Designing a minibinder against a bacterial OmpA-like domain

The most distinctive residue of this site is a phenylalanine in a loop of the target, a bacterial OmpA-like domain-containing protein. The starting design, a helical minibinder of 64 residues, gathers aromatic and aliphatic side chains around its ring. None of the binders here has been made or assayed, so all structures and binding effects are predictions.

Target sequence: MRWFSKTDLGSTFAKDCHVLLYGVFFDFNKATLKPESDSVLDKVAAMLKTDASIKAEVEGHTDNVGGDDYNLKLSDTRAASVRNWLVQHGIDAARLTSKGYGKSRPVADNGTDAGRARNRRVKLAKLSCKP

Starting binder: MSKEEFLKLLEENGLSKNAEKYYKAFKLYGSGGPPEFLSLKDAKSFIEHAKEKPERMEEIFKVL

This is the structural model for those sequences.
Amino acid sequence: MRWFSKTDLGSTFAKDCHVLLYGVFFDFNKATLKPESDSVLDKVAAMLKTDASIKAEVEGHTDNVGGDDYNLKLSDTRAASVRNWLVQHGIDAARLTSKGYGKSRPVADNGTDAGRARNRRVKLAKLSCKP
Amino acid sequence: MSKEEFLKLLEENGLSKNAEKYYKAFKLYGSGGPPEFLSLKDAKSFIEHAKEKPERMEEIFKVL
């Protein structure tokens, strides 16, 4: 138990003030969360409950396939789905915001299948880390 | 689910043209999980949404 929390979500979030939520899955072209997402989202909720002072934004991101408007809407509704899941599981709504960034913030090469897969991601960003 | 099972499902839905591209797209976009765990339910959902949004499929095919 303890070694999982030291090498995963909580330690990364504390160090970097943001963390990628690996294991958050959606139905194709939708914002509906697949049940396989519950494992990581339970950990996110537990982390947020451990420190009630944390305020955070759920960020949605896409690859570059499709237009700007399509990807902004998809990422925005996906980020909202994750935020709503956390609120339904005991996190105060006032602690969380959500925002889609569409394809505007790539972290990998959109020219490859692997890079596009890395760009299709959900990120949690700690708001209180800024001075 | 096997490739053969997916190709049969494509044929049953009138999508036999571009079958290899549909299969590759399914492995990359069909669910958020690892491709080896893609189920019959995932395939039916993918094909249903692919038929609803053909322009989205064309965009995906361009990058395969």
């Amino acid at each position: 138990m303890r070694w999982f929390s030291k090498t995963d979500l909580g330690s990364t979030f504390a160090k970097d003030c943001h963390v990628l939520l690996y294991g958050v899955f959606f139905d194709f072209n939708k914002a509906t969360l697949k049940p396989e997402s519950d494992s990581v989202l339970d950990k996110v909720a537990a982390m947020l409950k451990t420190d009630a002072s944390i305020k955070a934004e759920v960020e949605g991101h896409t690859d570059n396939v499709g237009g700007d408007d399509y990807n902004l809407k998809l990422s925005d509704t996906r980020a909202a789905s994750v935020r709503n899941w956390l609120v339904q599981h005991g996190i105060d709504a006032a602690r969380l915001t959500s925002k889609g960034y569409g394809k505007s913030r790539p972290v990998a090469d959109n020219g490859t299948d692997a890079g596009r897969a890395r760009n299709r991601r959900v990120k949690l960003a700690k708001l209180s880390c800024k001075p | 689910m096997s490739k053969e099972e997916f190709l049969k499902l494509l044929e049953e839905n009138g999508l036999s043209k571009n079958a290899e591209k549909y299969y590759k797209a399914f492995k990359l976009y069909g669910s958020g999980g690892p491709p080896e765990f893609l189920s019959l339910k995932d395939a039916k959902s993918f094909i249903e949404h692919a038929k609803e949004k053909p322009e989205r499929m064309e965009e995906i095919f361009k990058v395969l």

That phenylalanine is target F28, and it meets binder Y29 from helix 2, F46 and H49 from helix 3, and M57 and I60 from helix 4. Polar contacts lie around it, including salt bridges from binder K24 to target D113 and from binder D42 to target K34. Each step makes replacements in the template, meaning the best binder so far, and is judged against it.

Step 1 changes H to F at position 49 and R to K at position 56. Predicted affinity falls sharply, and the variant has no reliable bound structure. In the template, H49 lies against target F28 and K30, while R56 in helix 4 hydrogen bonds to target N29 and the V65 backbone and rests on Y70. Lysine keeps the charge but lacks arginine's flat, branched hydrogen-bonding group, and phenylalanine gives up histidine's polarity. Either loss could matter.

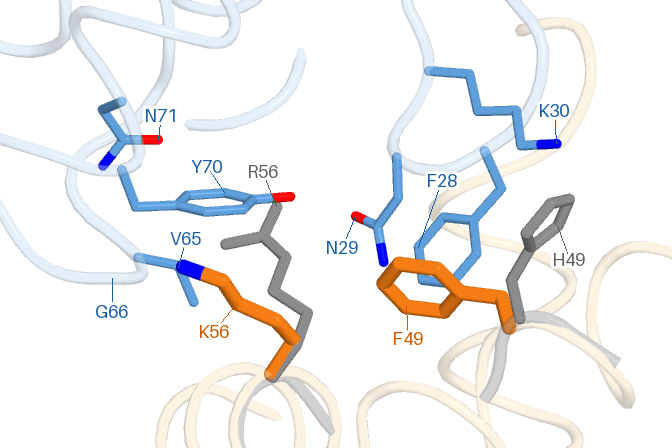
H to F at 49 and R to K at 56, overlaid on the template pose near target F28, N29, K30 and Y70, with old side chains gray, new ones orange and target residues blue. Only one of the repeated predictions is pictured each time, with dashes for its possible hydrogen bonds; the description keeps to bonds found in a majority of the models.

Step 2 changes S to M at position 31, in a loop, and D to W at position 42, in helix 3. The pair is predicted to boost binding greatly. Where S31 leaned on target K34, M31 makes a backbone hydrogen bond to it, and W42 trades the aspartate's salt bridge for packing against the same lysine. Binder P34 and F37 also gain contact with target F25, and F37 with K34. A broad indole suits lysine's long hydrocarbon stem, so a wider nonpolar interface may explain the gain, though neither replacement is tested alone. Both enter the template.

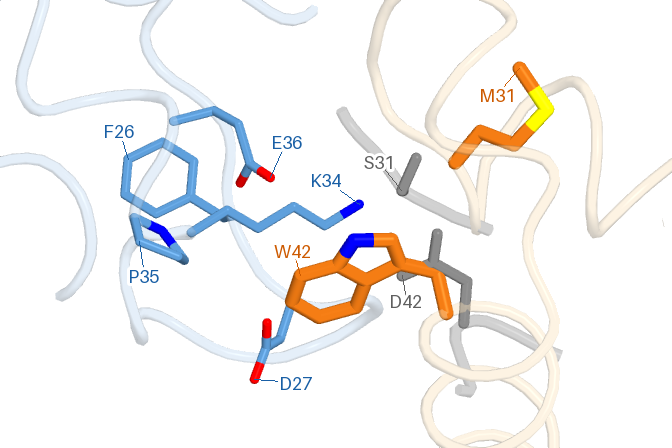
D to W at 42 and S to M at 31, with target D27, K34 and E36.

Step 3, L to S at position 28 with R to Q at position 56, is strongly disfavored by the calculation. Template L28, in helix 2, touches target D113 and hydrogen bonds through its backbone to R120. Serine could keep that bond but offers less packing surface, and glutamine has neither the charge nor the reach that R56 brings to target N29, V65 and Y70. The variant cannot be placed with confidence, so its contacts are unknown.

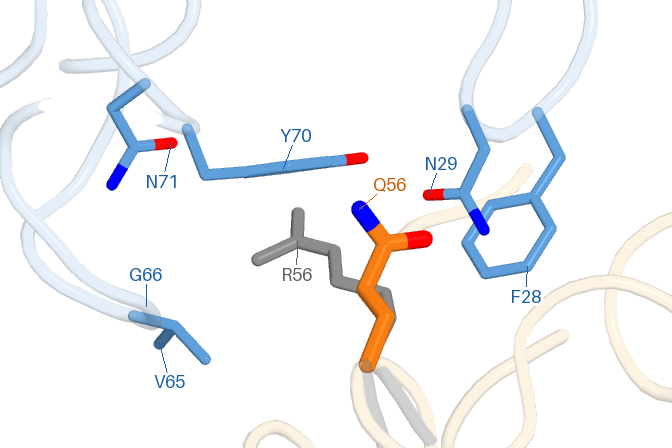
R to Q at 56, overlaid on the template pose beside target N29, V65 and Y70.

Step 4 makes Y to R at position 29 and A to M at position 50. Predicted affinity decreases steeply, leaving no trustworthy complex. Binder Y29 sits against target F28 and R120 and hydrogen bonds to D63, so arginine would remove a ring and put positive charge near R120. Binder A50, in helix 3, just grazes F28, and methionine may be too long for that space.

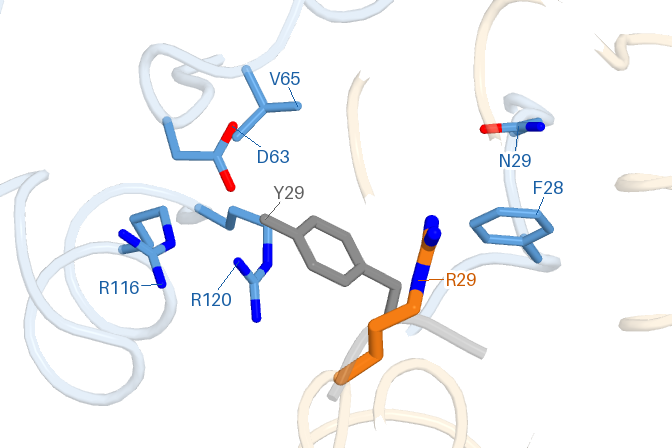
Y to R at 29, overlaid on the template pose among target F28, D63 and R120.

Step 5 pairs F to I at position 37 with R to Q at position 56 and is predicted to be highly deleterious. The binder's loop residue F37 spreads over target F25, K34 and E36, a surface that a smaller, branched isoleucine may cover poorly. Glutamine again puts the hydrogen bonds of R56 at risk. No dependable structure emerges to show what either new side chain does.

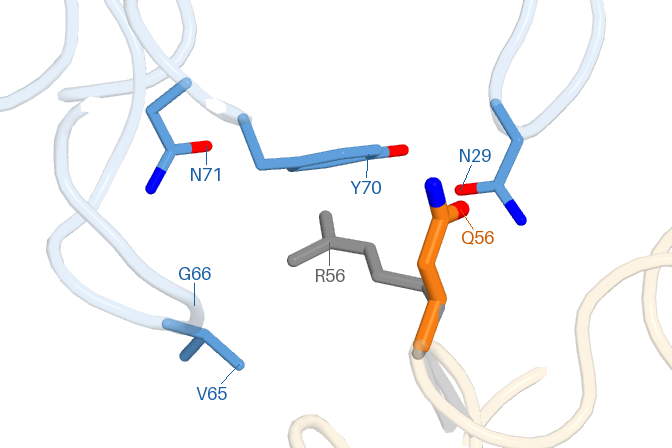
R to Q at 56, superposed on the template pose with target N29, G66 and Y70.

With P to I at position 34 and R to T at position 56, step 6 is predicted to diminish binding severely. Template P34 contacts target F25 from a loop, and isoleucine keeps its nonpolar character without its backbone constraint. Threonine is probably too short to span target N29, V65 and Y70 as arginine does, although the variant's placement is too uncertain to confirm this.

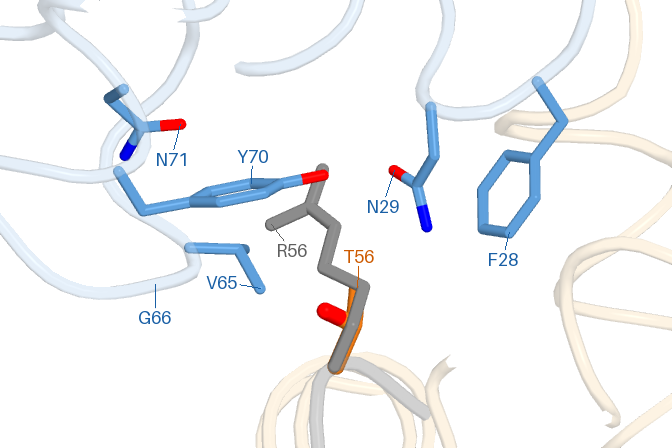
R to T at 56, with target N29, V65 and Y70.

Step 7 changes F to L at position 37 and I to V at position 60, and predicted affinity falls a long way. L37 keeps target F25 but loses K34 and E36. V60 only brushes target F28 and V65, whereas I60 packed against F28. Binder M31 also loses its hydrogen bond to K34, and new contacts from binder W42 to target E36 and binder H49 to target D27 do not compensate. Both replacements are conservative, which suggests that size and shape matter here as well as hydrophobicity.

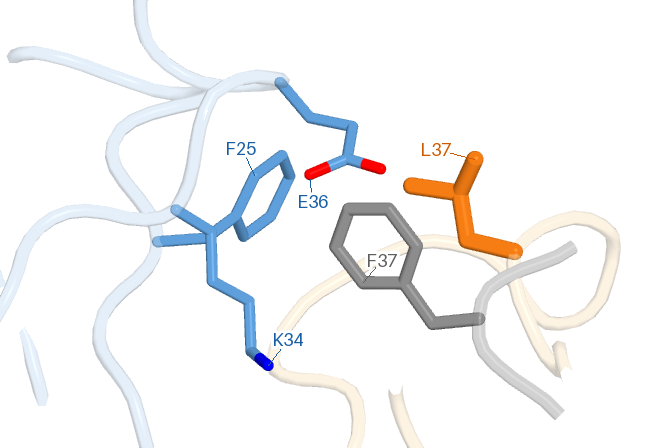
F to L at 37, with target F25, K34 and E36.

Step 8 brings F to L at position 46 and H to N at position 49. The calculation heavily disfavors the pair and finds no convincing binding mode. Both original rings lie against target F28, with H49 also reaching K30. Leucine and asparagine are smaller and nonaromatic, so they plausibly leave the helix 3 side of F28 poorly covered.

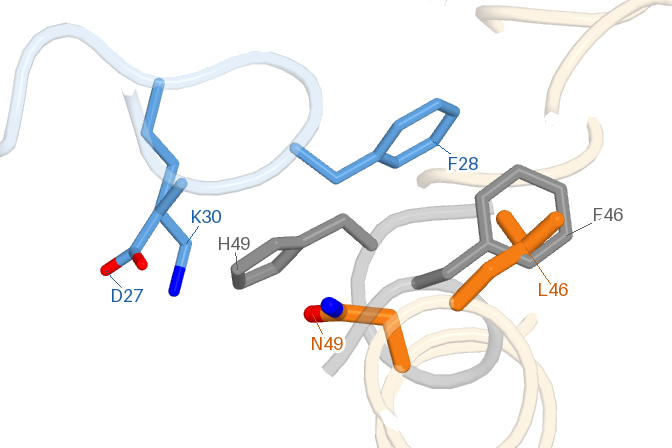
H to N at 49 and F to L at 46, with target D27, F28 and K30.

In step 9, Y to E at position 29 comes with F to Y at position 37. Predicted affinity decreases greatly, and the bound arrangement becomes uncertain. Glutamate would remove the ring that meets target F28 and R120 and bring negative charge toward D63. The added hydroxyl at binder position 37 looks milder, but its share of the loss cannot be separated.

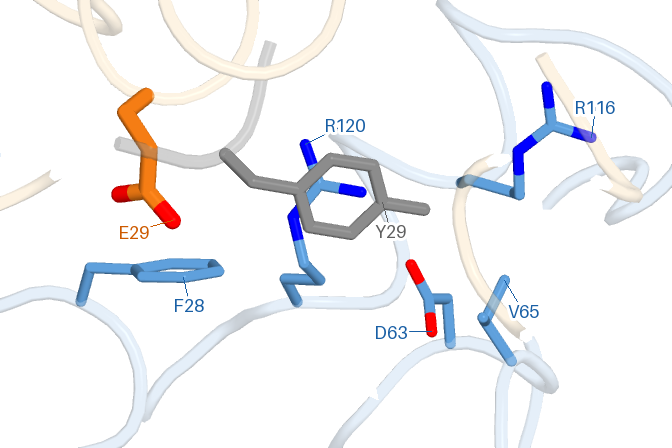
Y to E at 29, overlaid on the template pose near target F28, D63 and R120.

Step 10, P to V at position 34 and E to R at position 52, is predicted to be strongly deleterious. V34 still contacts target F25, as proline did. In helix 3, however, E52 formed a salt bridge with target K30, and R52 finds no lasting partner. Binder F37 also slips off target K34, while W42 gains contact with target E36. The charge reversal is a likely cause, though the altered loop may contribute.

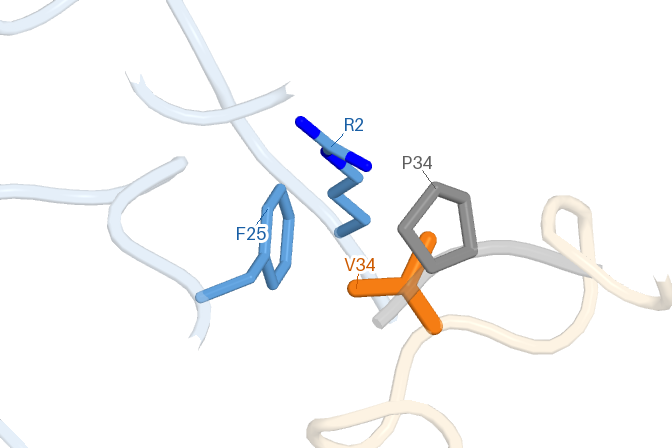
P to V at 34, with target R2 and F25.

Step 11 changes K to M at position 24 and P to N at position 34. Predicted affinity rises, and both replacements join those from step 2 in the template. K24, in helix 2, was by now only skimming target D113, and M24 has no steady contact. N34 touches target F25 more lightly than proline did, so the replaced residues' own contacts do not explain the gain.

Elsewhere, binder K41 gains a salt bridge to target E36, and W42 adds packing on target F25 and a hydrogen bond to E36. Target K34 meanwhile loses its hydrogen bond with binder M31 and its contact with F37. Perhaps a change in the loop lets helix 3 settle more favorably, but the effect cannot be assigned to either replacement.

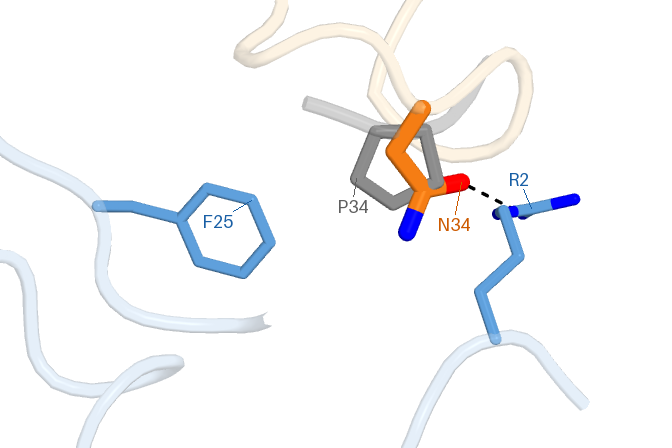
P to N at 34, with target R2 and F25.

Step 12 makes R to E at position 56 and V to N at position 63, and is predicted to diminish binding drastically. No credible complex results. Glutamate cannot donate hydrogen bonds as R56 presumably does to target N29 and the V65 backbone. Binder V63, late in helix 4, nestles against target V65 and R116 and makes a backbone hydrogen bond to R116. Polar asparagine probably suits that packing less well.

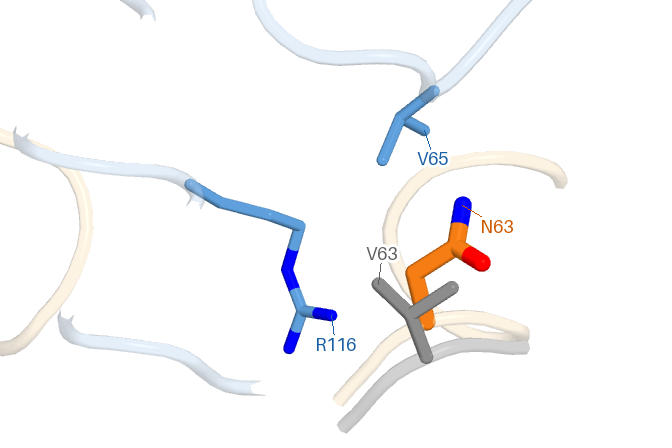
V to N at 63, overlaid on the template pose beside target V65 and R116.

Step 13 combines S to N at position 45 with R to E at position 56. Predicted affinity falls steeply, again without a well-defined complex. S45 in helix 3 hydrogen bonds to target K34, and the larger asparagine may miss that geometry. The large loss shared by every variant lacking R56, whatever its other replacement, points toward that arginine's contacts with target N29, V65 and Y70.

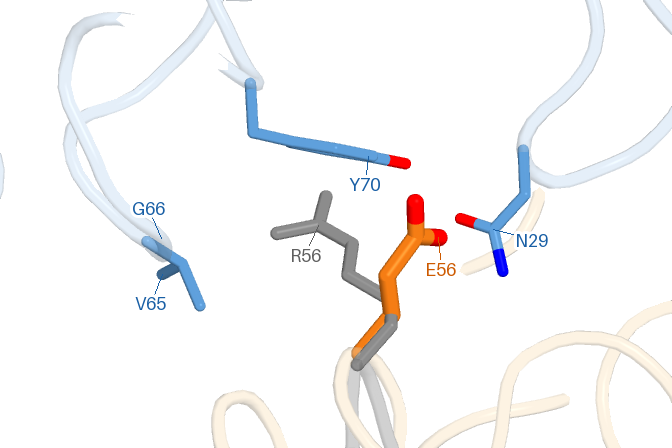
R to E at 56, superposed on the template pose with target N29, V65 and Y70.

Step 14, E to Q at position 36 and A to I at position 50, is strongly disfavored by the calculation. The binder's own E36 is a loop residue with no persistent target contact, whereas A50 now sits directly against target F28. Bulky isoleucine may crowd that ring, as methionine may have in step 4, but there is no reliable model of the variant to check.

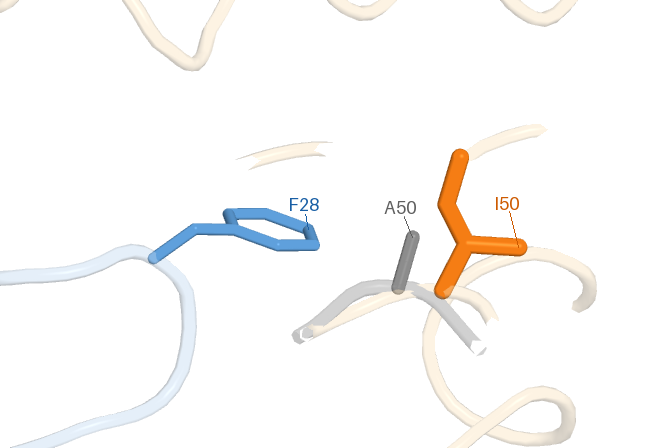
A to I at 50, overlaid on the template pose next to target F28.

Step 15 changes W to Q at position 42 and S to D at position 45. Predicted affinity decreases by a wide margin. Q42 hydrogen bonds to target K34 but gives up the tryptophan's packing on target F25, K34 and E36, and its hydrogen bond to E36. D45 loses the serine's bond to K34 and sits near target D27, where the like charges should repel. The binder shifts on the target, and its K41 salt bridge breaks.

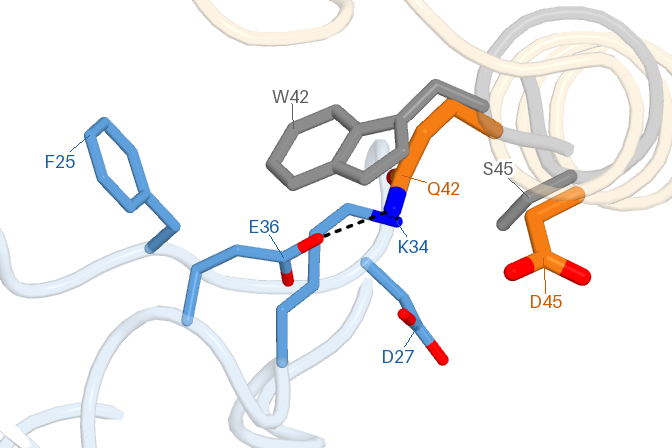
W to Q at 42 and S to D at 45, with target F25, D27, K34 and E36.

Step 16 makes N to Q at position 34 and V to S at position 63. This is predicted to be deleterious, though less so than the preceding losses. Q34 packs more fully on target F25 than N34 does. S63 keeps target V65 but loses both the packing and the backbone hydrogen bond with R116. That loss seems the likelier cause, and closer contact with F25 evidently does not guarantee a gain.

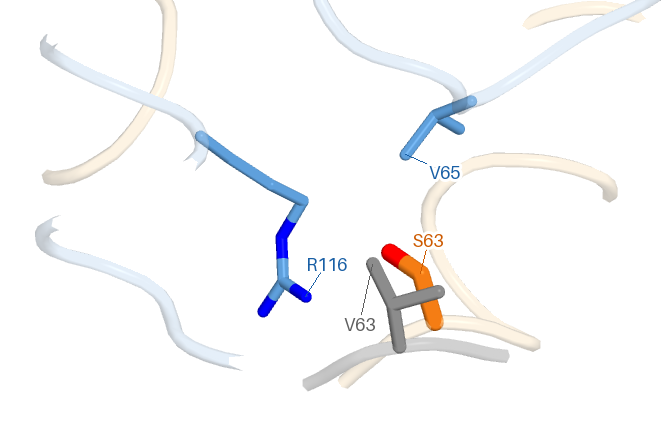
V to S at 63, with target V65 and R116.

In step 17, the replacements are G to E at position 33 and E to Y at position 36. Predicted affinity falls sharply, and the binder cannot be confidently positioned. Neither loop residue holds a steady target contact in the template, so contacts do not explain this. The loop may need a backbone conformation that glycine adopts easily.

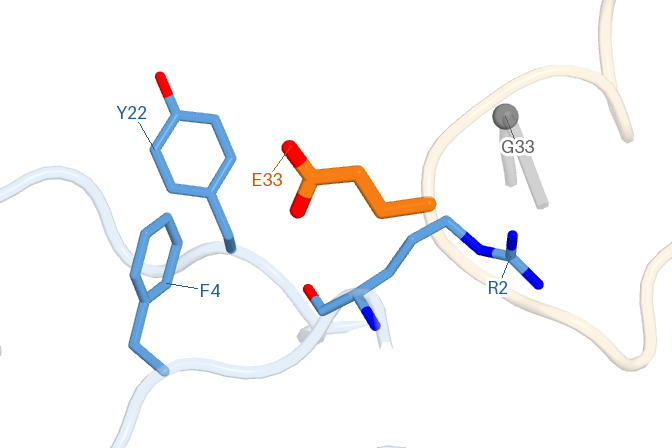
G to E at 33, overlaid on the template pose near target R2, F4 and Y22.

The best design overall is the template from step 11, with predicted affinity far above that of the start. It carries K to M at position 24, S to M at position 31, P to N at position 34 and D to W at position 42, and its interface is modelled with confidence.

Final binder: MSKEEFLKLLEENGLSKNAEKYYMAFKLYGMGGNPEFLSLKWAKSFIEHAKEKPERMEEIFKVL

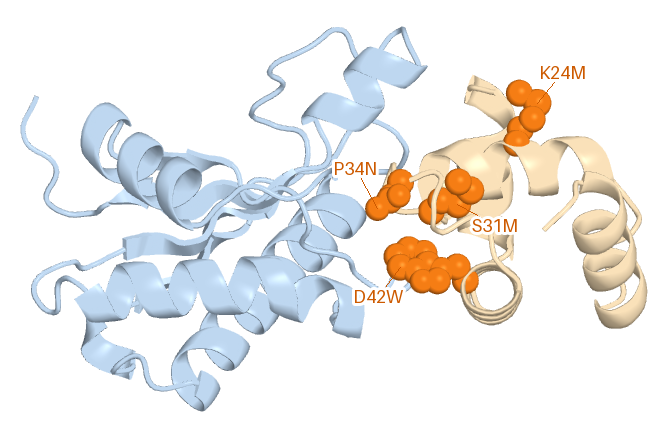
The whole final complex, with the target pale blue, the binder pale orange and the side chains that differ from the start as orange spheres.

Since replacements come in pairs, preferences at single positions are inferences. The predictions favor a close-fitting enclosure for target F28, built from rings at binder Y29, F46 and H49, sizeable nonpolar side chains at M57 and I60, and a small A50. Y29 also supplies a hydrogen bond to target D63. Alongside this core, they favor arginine at 56 for target N29, V65 and Y70, valine at 63 for target V65 and R116, and leucine at 28 for target D113 and R120. Over target F25, K34 and E36, the preferred surface is aromatic, from binder F37 and W42. Polar partners complete it, with binder K41 facing target E36, S45 facing K34 and E52 facing K30.

The calculations disfavor replacing binder R56, even with lysine, shrinking the side chains around target F28, and enlarging binder A50. They also argue against putting acids near target D27 or D63, putting positive charge near target K30 or R120, and assuming that a binder loop residue is free to change because it makes no contact.